The target is a SpoIIAA family protein from Saccharospirillaceae, possibly one domain of a longer chain. Proteins of this family are best known as bacterial regulators that act on anti-sigma factors.

The binding site joins the loops around D15 to N17 and Y47 to D49 to helical residues running from S50 to K62 and from L82 to I88. Its centre is largely nonpolar, with F16, Y19, I53, M55, M58, L82 and A86. Charge lies around it: acidic D15 and D49 on one side, basic K61 and K62 on another.

Target sequence: MAKGDIALKLPERFDFNHYQTFTDDYQKALGNGSVTRLVLDFSTVVYLDSSAIGMINMMYKKAKDANKTVCIRGAKGVAYDLLKLANIQKLIPME

The binder is a 93-residue minibinder that meets this site with its first two helices. On helix 1, F20 rests against the target's I53 and A86, F23 against G54 and N57, and N16 and Q27 form hydrogen bonds. On helix 2, I37 and F40 cover the nonpolar centre, E33 pairs with K62, R48 pairs with D15, and T44 bonds to the F16 backbone and to D49.

Starting binder sequence: MNSSSSSSSKIRLALNVAFFKLFQELQKYGVSEKTKIRFFRKSTRALRNLDKLEDVIEFLEELYEEVEDNPELRKKIKEAIEELKEIIKELNQ

Predicted starting complex, target first:
């Protein structure tokens, strides 16, 4: 992990049931002056729904407003396919 | 019979695509964050339990009435409602 990065590890099934936890986690990261980039860790994600992608999009806009960048790491399988269908890579690099 | 998981997977993919397309329209036309969060909650509920898909349609019908001064968004909401009703028909066959 590079200096200034914070990893947000996402759950195995990422959907609206994790809205509060996800929101709390990224808002803490955005309020941290030492953080320059949020790394969304998909390594254990096996399921993602459209609501989760929407929540990621909302997080991205708030990160941009706070002059912080975002990347997605470890997306695979069905989760990767849905992120690609949503064209999330046009906003958030998938590494 | 044993292919129900494959058929269910195709339906859930179609729903995810439809829900995400509509989310993009809601965002484009500046719908409130509170309204988008309500949509996410109902979308996840419907994807976890397809019997709840009617709740999404009810939400969209209410939103249609709330955005009466935005004809382009109303058109997109109507298109989404029609698409969801077709998916419900397929589920019931």
């Amino acid at each position: 992990m590079a200096k200034g990065d914070i990893a947000l590890k996402l759950p195995e099934r990422f959907d609206f049931n994790h809205y509060q936890t996800f929101t709390d986690d990224y808002q803490k990261a955005l309020g941290n002056g030492s953080v320059t980039r949020l790394v969304l860790d998909f390594s254990t994600v096996v399921y993602l729904d459209s609501s989760a992608i929407g929540m990621i999009n909302m997080m991205y806009k708030k990160a941009k407003d706070a002059n912080k960048t975002v990347c997605i790491r470890g997306a695979k399988g069905v989760a990767y396919d849905l992120l690609k269908l949503a064209n999330i890579q046009k906003l958030i690099p998938m590494e | 019979m044993n292919s129900s998981s494959s058929s269910s997977s195709k339906i859930r993919l179609a729903l995810n695509v439809a829900f995400f397309k509509l989310f993009q329209e809601l965002q484009k036309y500046g719908v409130s964050e509170k309204t988008k969060i309500r949509f996410f909650r109902k979308s996840t509920r419907a994807l976890r339990n397809l019997d709840k898909l009617e709740d999404v349609i009810e939400f969209l019908e209410e939103l249609y009435e709330e955005v009466e001064d935005n004809p382009e968004l109303r058109k997109k909401i109507k298109e989404a409602i029609e698409e969801l009703k077709e998916i419900i028909k397929e589920l019931n066959q």

All structures and outcomes here are computed; no binding has been measured in the laboratory. Each variant is compared with the baseline, the best design so far.

### T44H

The T44H variant looks, by prediction, like a far worse binder than the baseline, which stays unchanged. In the baseline, the T44 side chain on helix 2 hydrogen-bonds to the target's F16 backbone and to D49, while touching D15 and F16. H44 still touches D15 and F16, but both hydrogen bonds are gone, as is the one from the binder's F40 backbone to S51. The likely reason is that the bulkier histidine cannot replace threonine's compact hydroxyl.

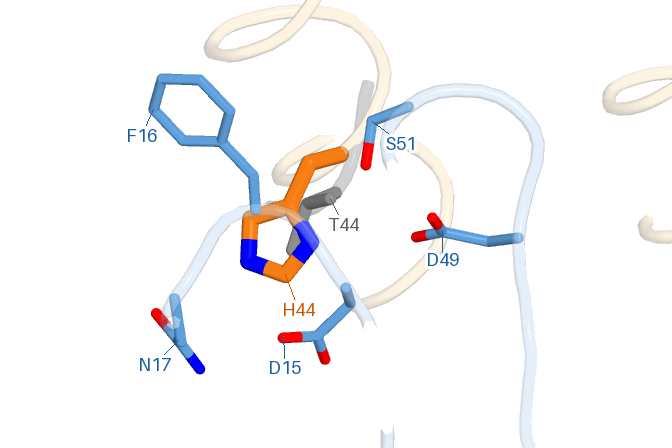
Close-up of T44H, with the old side chain in gray, the new one in orange and target residues, including D15, F16 and D49, in blue. Each close-up shows one of several predicted models, with close polar atoms joined by dashes; some don't hold up in repeat predictions, and the text doesn't count them.

### F40M

What the F40M variant does to predicted binding, relative to the baseline, is essentially nothing, and the mutation is not carried forward. F40, on helix 2, lies against the target's F16, S51, G54, M55 and M58, and M40 touches all five. Only the backbone hydrogen bond to S51 disappears. Methionine is also large and nonpolar, which probably explains why it substitutes so well here.

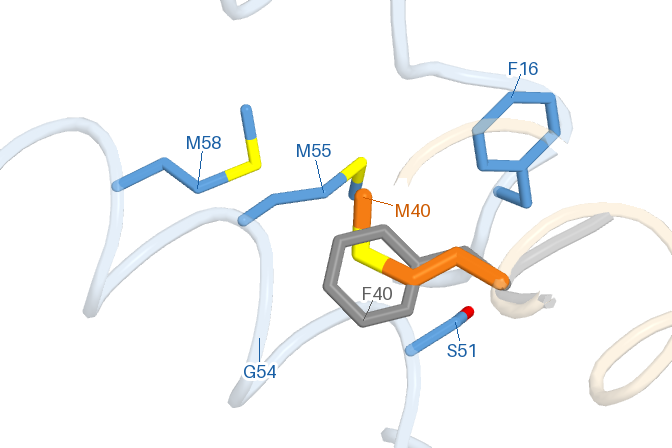
Close-up of F40M beside the target's F16, S51, G54, M55 and M58.

### F19S

The F19S variant is predicted to associate less readily with the target than the baseline does, so F19 stays. This helix 1 residue has only a marginal contact with the target's S50, and so does its serine replacement. The visible change is at the binder's N16, which no longer lies against S50 and L82. The direct contacts at position 19 do not explain the loss.

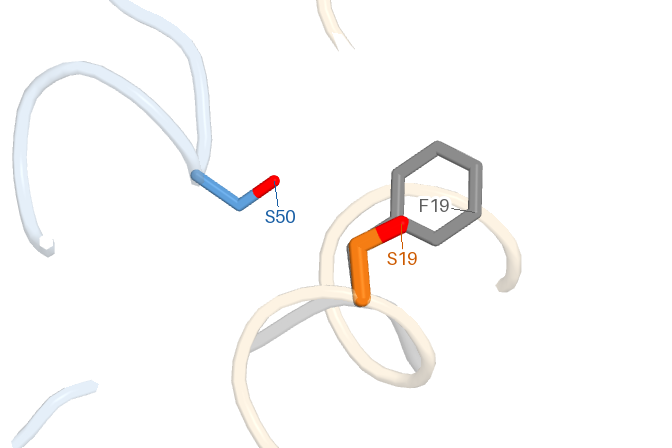
Close-up of F19S near the target's S50.

### F20Y + F23W + E33Y + F40R

Introduced together, F20Y + F23W + E33Y + F40R give a predicted affinity that is severely compromised, and none is kept. In the baseline, F20 meets the target's I53 and A86, F23 meets G54 and N57, E33 touches M58 and pairs with K62, and F40 covers the nonpolar centre. The variant has no dependable modelled placement, so its new contacts cannot be read. Losing the E33 charge and putting a charged arginine at position 40 are plausible contributors, but the four mutations are not separated.

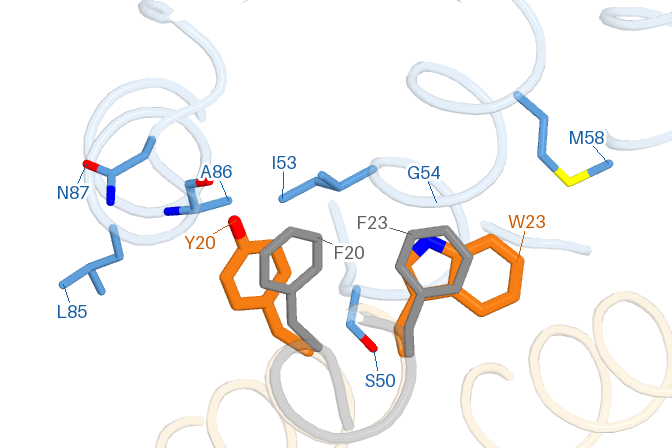
Close-up of F20Y and F23W, laid onto the earlier design's pose, near the target's I53, G54, M58 and A86.

### F23R + R41P + L47F + R48W

Variant F23R + R41P + L47F + R48W, scored against the target: a large predicted loss in affinity, leaving the baseline in place. The original F23 lies against the target's G54 and N57, R41 against F16, and L47 against D49, while R48 forms a salt bridge with D15. Again the model cannot place the variant reliably. R48W removes a positive charge facing D15, and proline commonly disrupts helices, so either could matter; the combination does not say which does.

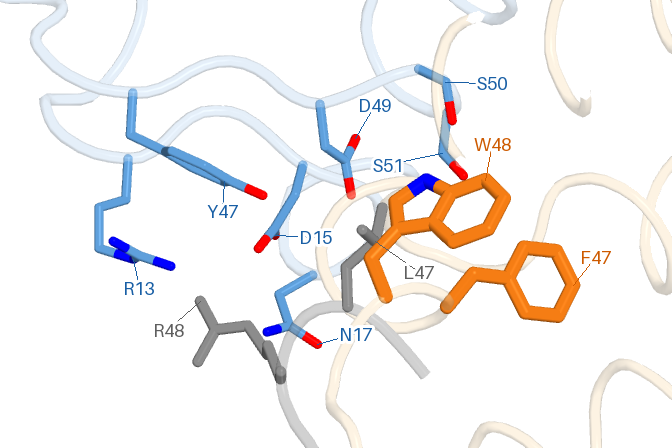
Close-up of R48W and L47F, laid onto the earlier design's pose, near the target's D15, Y47 and D49.

### F20Y

The F20Y variant looks, by prediction, like a better binder than the baseline, and Y20 is carried forward. On helix 1, Y20 keeps the contacts of F20 with the target's I53 and A86 and adds a hydrogen bond to N57. The binder's F23 also gains contact with M58. The inference is that tyrosine keeps the aromatic ring while its hydroxyl satisfies a polar neighbour. Since F20Y also appeared in the failed four-mutation variant, that loss probably owes more to its companions.

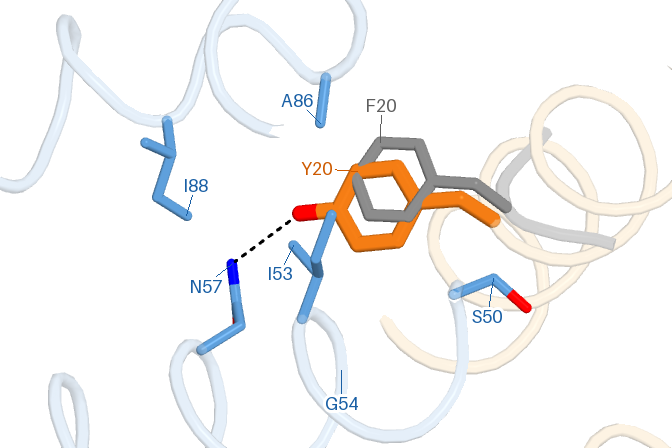
Close-up of F20Y near the target's I53, N57 and A86.

### Y20E

What the Y20E variant does to predicted binding, relative to the new baseline, is reduce it sharply, so Y20 stays. The tyrosine touches the target's I53 and A86 and hydrogen-bonds to N57; no trustworthy placement is modelled for the glutamate variant. A negatively charged side chain is probably a poor match for the nonpolar surface of I53 and A86.

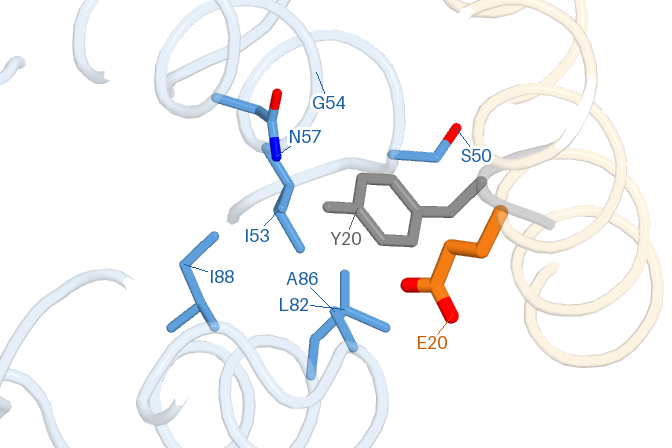
Close-up of Y20E, laid onto the earlier design's pose, near the target's I53, N57 and A86.

### Y20F + E33L + S43T + R48M

The Y20F + E33L + S43T + R48M variant is predicted to associate far less readily than the baseline, and all four mutations are dropped. Y20F removes the hydroxyl that bonds to the target's N57, E33L the charge paired with K62, and R48M the charge paired with D15. S43 has only slight contact with S50 and S51. The variant's pose is too uncertain to interpret, but losing two salt bridges at once is a reasonable suspicion.

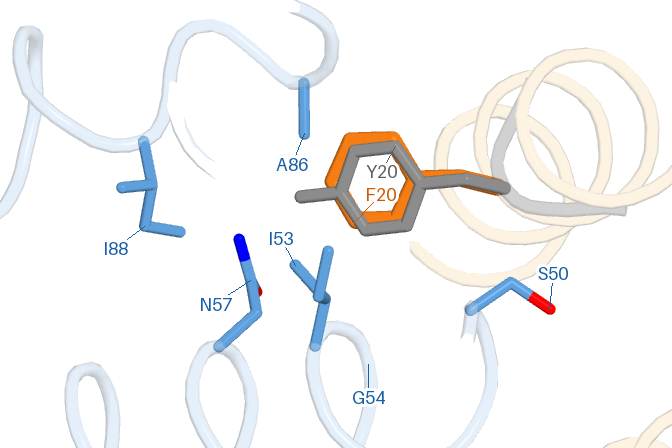
Close-up of Y20F, laid onto the earlier design's pose, near the target's I53, N57 and A86.

### I37V

Introduced into the binder, I37V gives a predicted affinity that is conserved, and I37 remains in the baseline. Isoleucine on helix 2 touches the target's F16, Y19 and M58; the shorter valine keeps F16 and Y19 but loses M58. The binder's N16 also loses its contact with D49. Valine probably retains enough nonpolar surface for this spot.

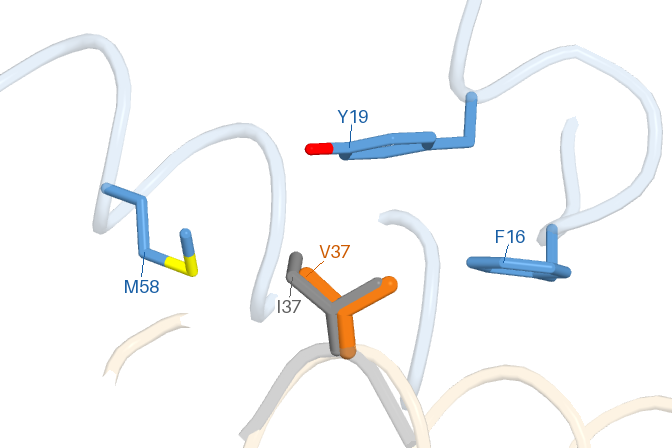
Close-up of I37V near the target's F16, Y19 and M58.

### R41K

Variant R41K, scored against the target: no real change in predicted affinity, and R41 is retained. Arginine and lysine both lie along the target's F16. The binder's N16 again loses contact with D49, without a visible penalty. Both side chains are long and positively charged, which likely makes them interchangeable here.

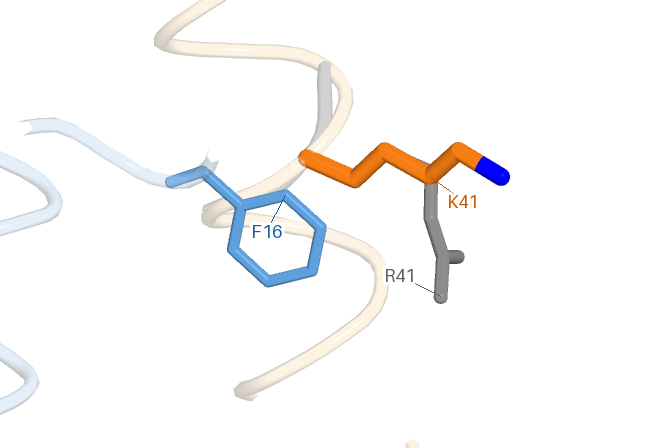
Close-up of R41K against the target's F16.

### Y20V + Q27H + F40Y + L47H

The Y20V + Q27H + F40Y + L47H variant looks, by prediction, like a far worse binder than the baseline, which does not change. Here the new contacts can be read. V20 shifts to the target's S50, L82 and A86 and loses the bond to N57, while H27 loses steady contact altogether, where Q27 had bonded to N57 and touched K61. Y40 loses M55 and the backbone bond to S51, whereas H47 gains a hydrogen bond to S50. The lost polar contacts at N57 may contribute, though no single mutation can be blamed.

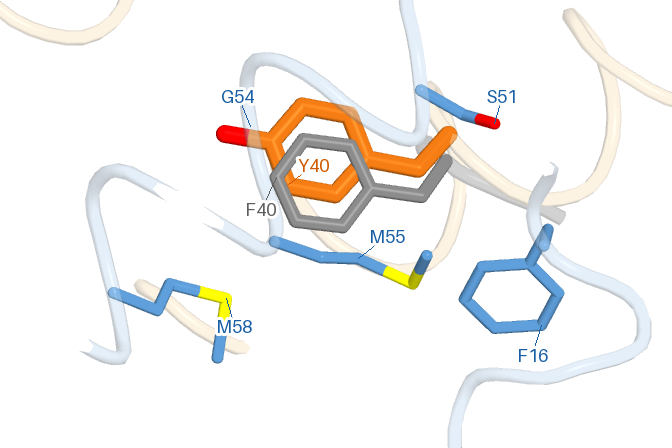
Close-up of F40Y near the target's F16, S51, G54, M55 and M58.

### R41W

What the R41W variant does to predicted binding, relative to the baseline, is reduce it, so R41 stays. W41 touches the target's N17 as well as F16, and the binder's N16 gains a hydrogen bond to S50. Against that, Y20 loses its bond to N57, F23 its contact with M58, and F40 its backbone bond to S51. The bulky tryptophan probably gains local contact at the expense of the surrounding fit.

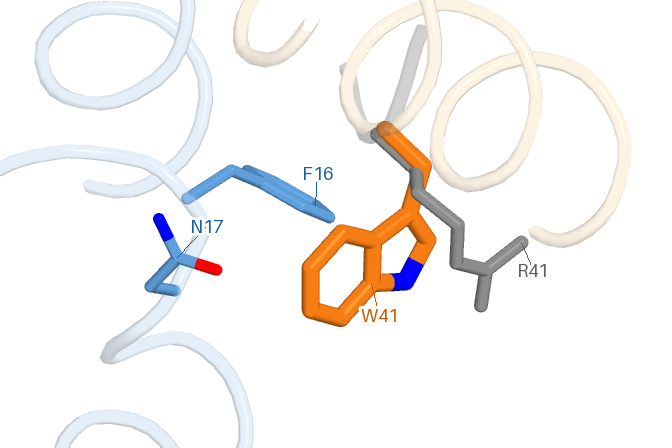
Close-up of R41W near the target's F16 and N17.

### A18I + L26M + K36I + F40L

The A18I + L26M + K36I + F40L variant is predicted to associate more readily than the baseline, and all four mutations are carried forward. Positions 18 and 26 have no steady target contact before or after. I36 gains a faint touch on the target's M58. L40 keeps F16, S51 and the backbone bond to S51 but gives up G54, M55 and M58, while the binder's V17 gains L85 and N16 loses D49. The contacts do not clearly explain the gain, and it cannot be assigned to any one mutation.

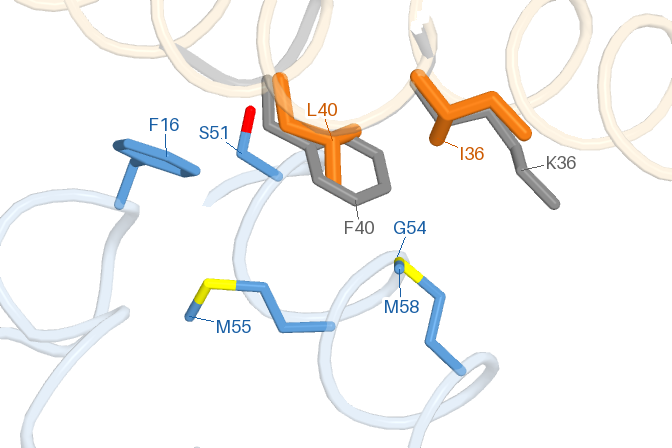
Close-up of F40L and K36I near the target's F16, S51, G54, M55 and M58.

### I37L

Introduced into the binder, I37L gives a predicted affinity that is conserved, and I37 is kept. Leucine touches the same target residues as isoleucine: F16, Y19 and M58. The two side chains are equal in size and both nonpolar, which fits the unchanged result.

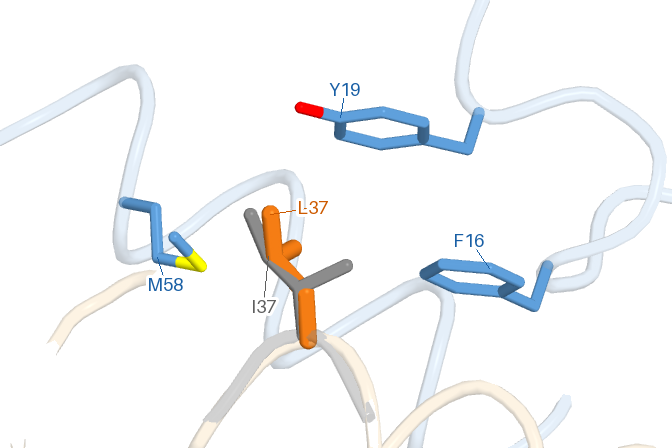
Close-up of I37L near the target's F16, Y19 and M58.

### N16T + V17T + F23N + I37F

Variant N16T + V17T + F23N + I37F, scored against the target: a large predicted loss in affinity, with nothing carried forward. The baseline's N16 side chain bonds to the S50 backbone, V17 touches L85, F23 meets G54, N57 and M58, and I37 meets F16, Y19 and M58. The variant has no reliable modelled pose. V17T and F23N both put polar groups where nonpolar ones had been, a plausible but unseparated cause.

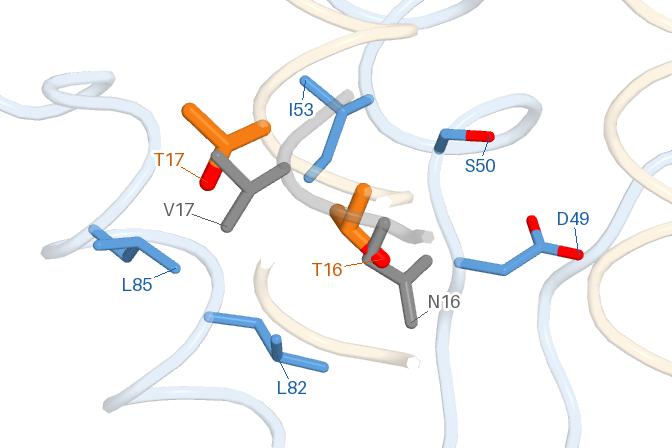
Close-up of N16T and V17T near the target's S50, L82 and L85.

### E33N + I36M + R41Y + S43K

The E33N + I36M + R41Y + S43K variant looks, by prediction, like a far worse binder than the baseline, which stands. E33N removes the charge paired with the target's K62, and R41Y replaces the long basic side chain lying along F16. I36 and S43 make only slight contacts. With no dependable pose, the loss of the E33 charge is a reasonable suspect, not an established cause.

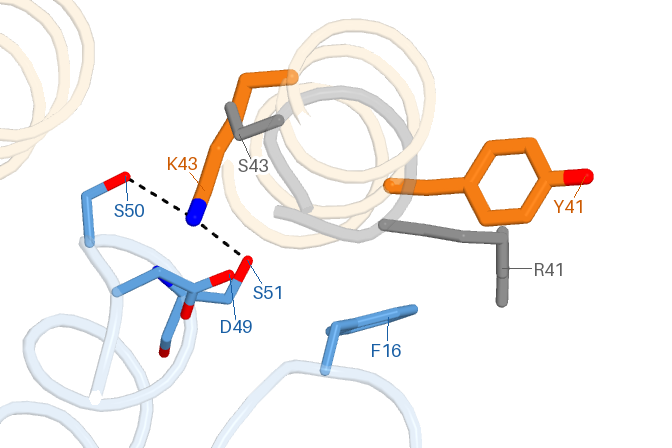
Close-up of S43K and R41Y near the target's F16, D49, S50 and S51.

### What this target wants from a binder

The overall best design carries F20Y + A18I + L26M + K36I + F40L and is predicted to bind far better than the start.

Final binder sequence: MNSSSSSSSKIRLALNVIFYKLFQEMQKYGVSEKTIIRFLRKSTRALRNLDKLEDVIEFLEELYEEVEDNPELRKKIKEAIEELKEIIKELNQ

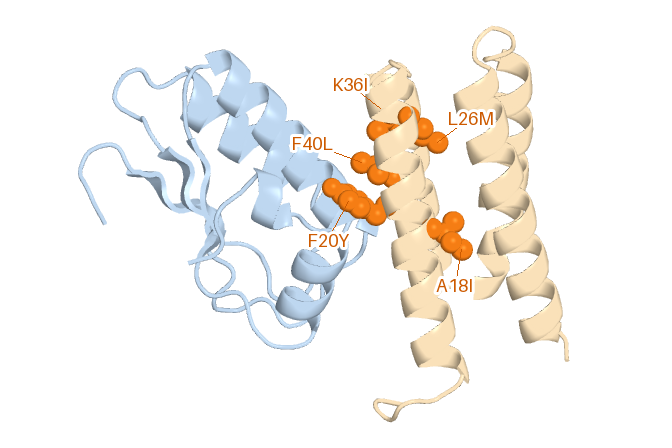
The whole final complex, with the target in pale blue, the binder in pale orange and the side chains that differ from the start as orange spheres.

The predictions favor a nonpolar core with polar contacts around it. Position 20 is best served by an aromatic side chain against I53 and A86: tyrosine improves on phenylalanine in the starting design, while glutamate is strongly disfavored. The tyrosine's bond to N57 is absent from the final model, so its lasting role is uncertain. Position 37 needs an aliphatic side chain facing F16, Y19 and M58, and valine, isoleucine and leucine serve about equally. Position 40 accepts phenylalanine or methionine, and leucine within a successful combination.

At position 44, threonine's small hydroxyl suits the F16 backbone and D49, and histidine is a poor replacement. Position 41 favors a long basic side chain along F16; lysine matches arginine, while tryptophan is worse. F19 is worth keeping, although its contacts do not show why.

Other lessons are more tentative. Replacements of F23, E33 and R48 appear only in combinations that fare far worse. The prudent course is to keep the aromatic ring at 23, the negative charge facing K62 and the positive charge facing D15, and to avoid changing several contact residues at once.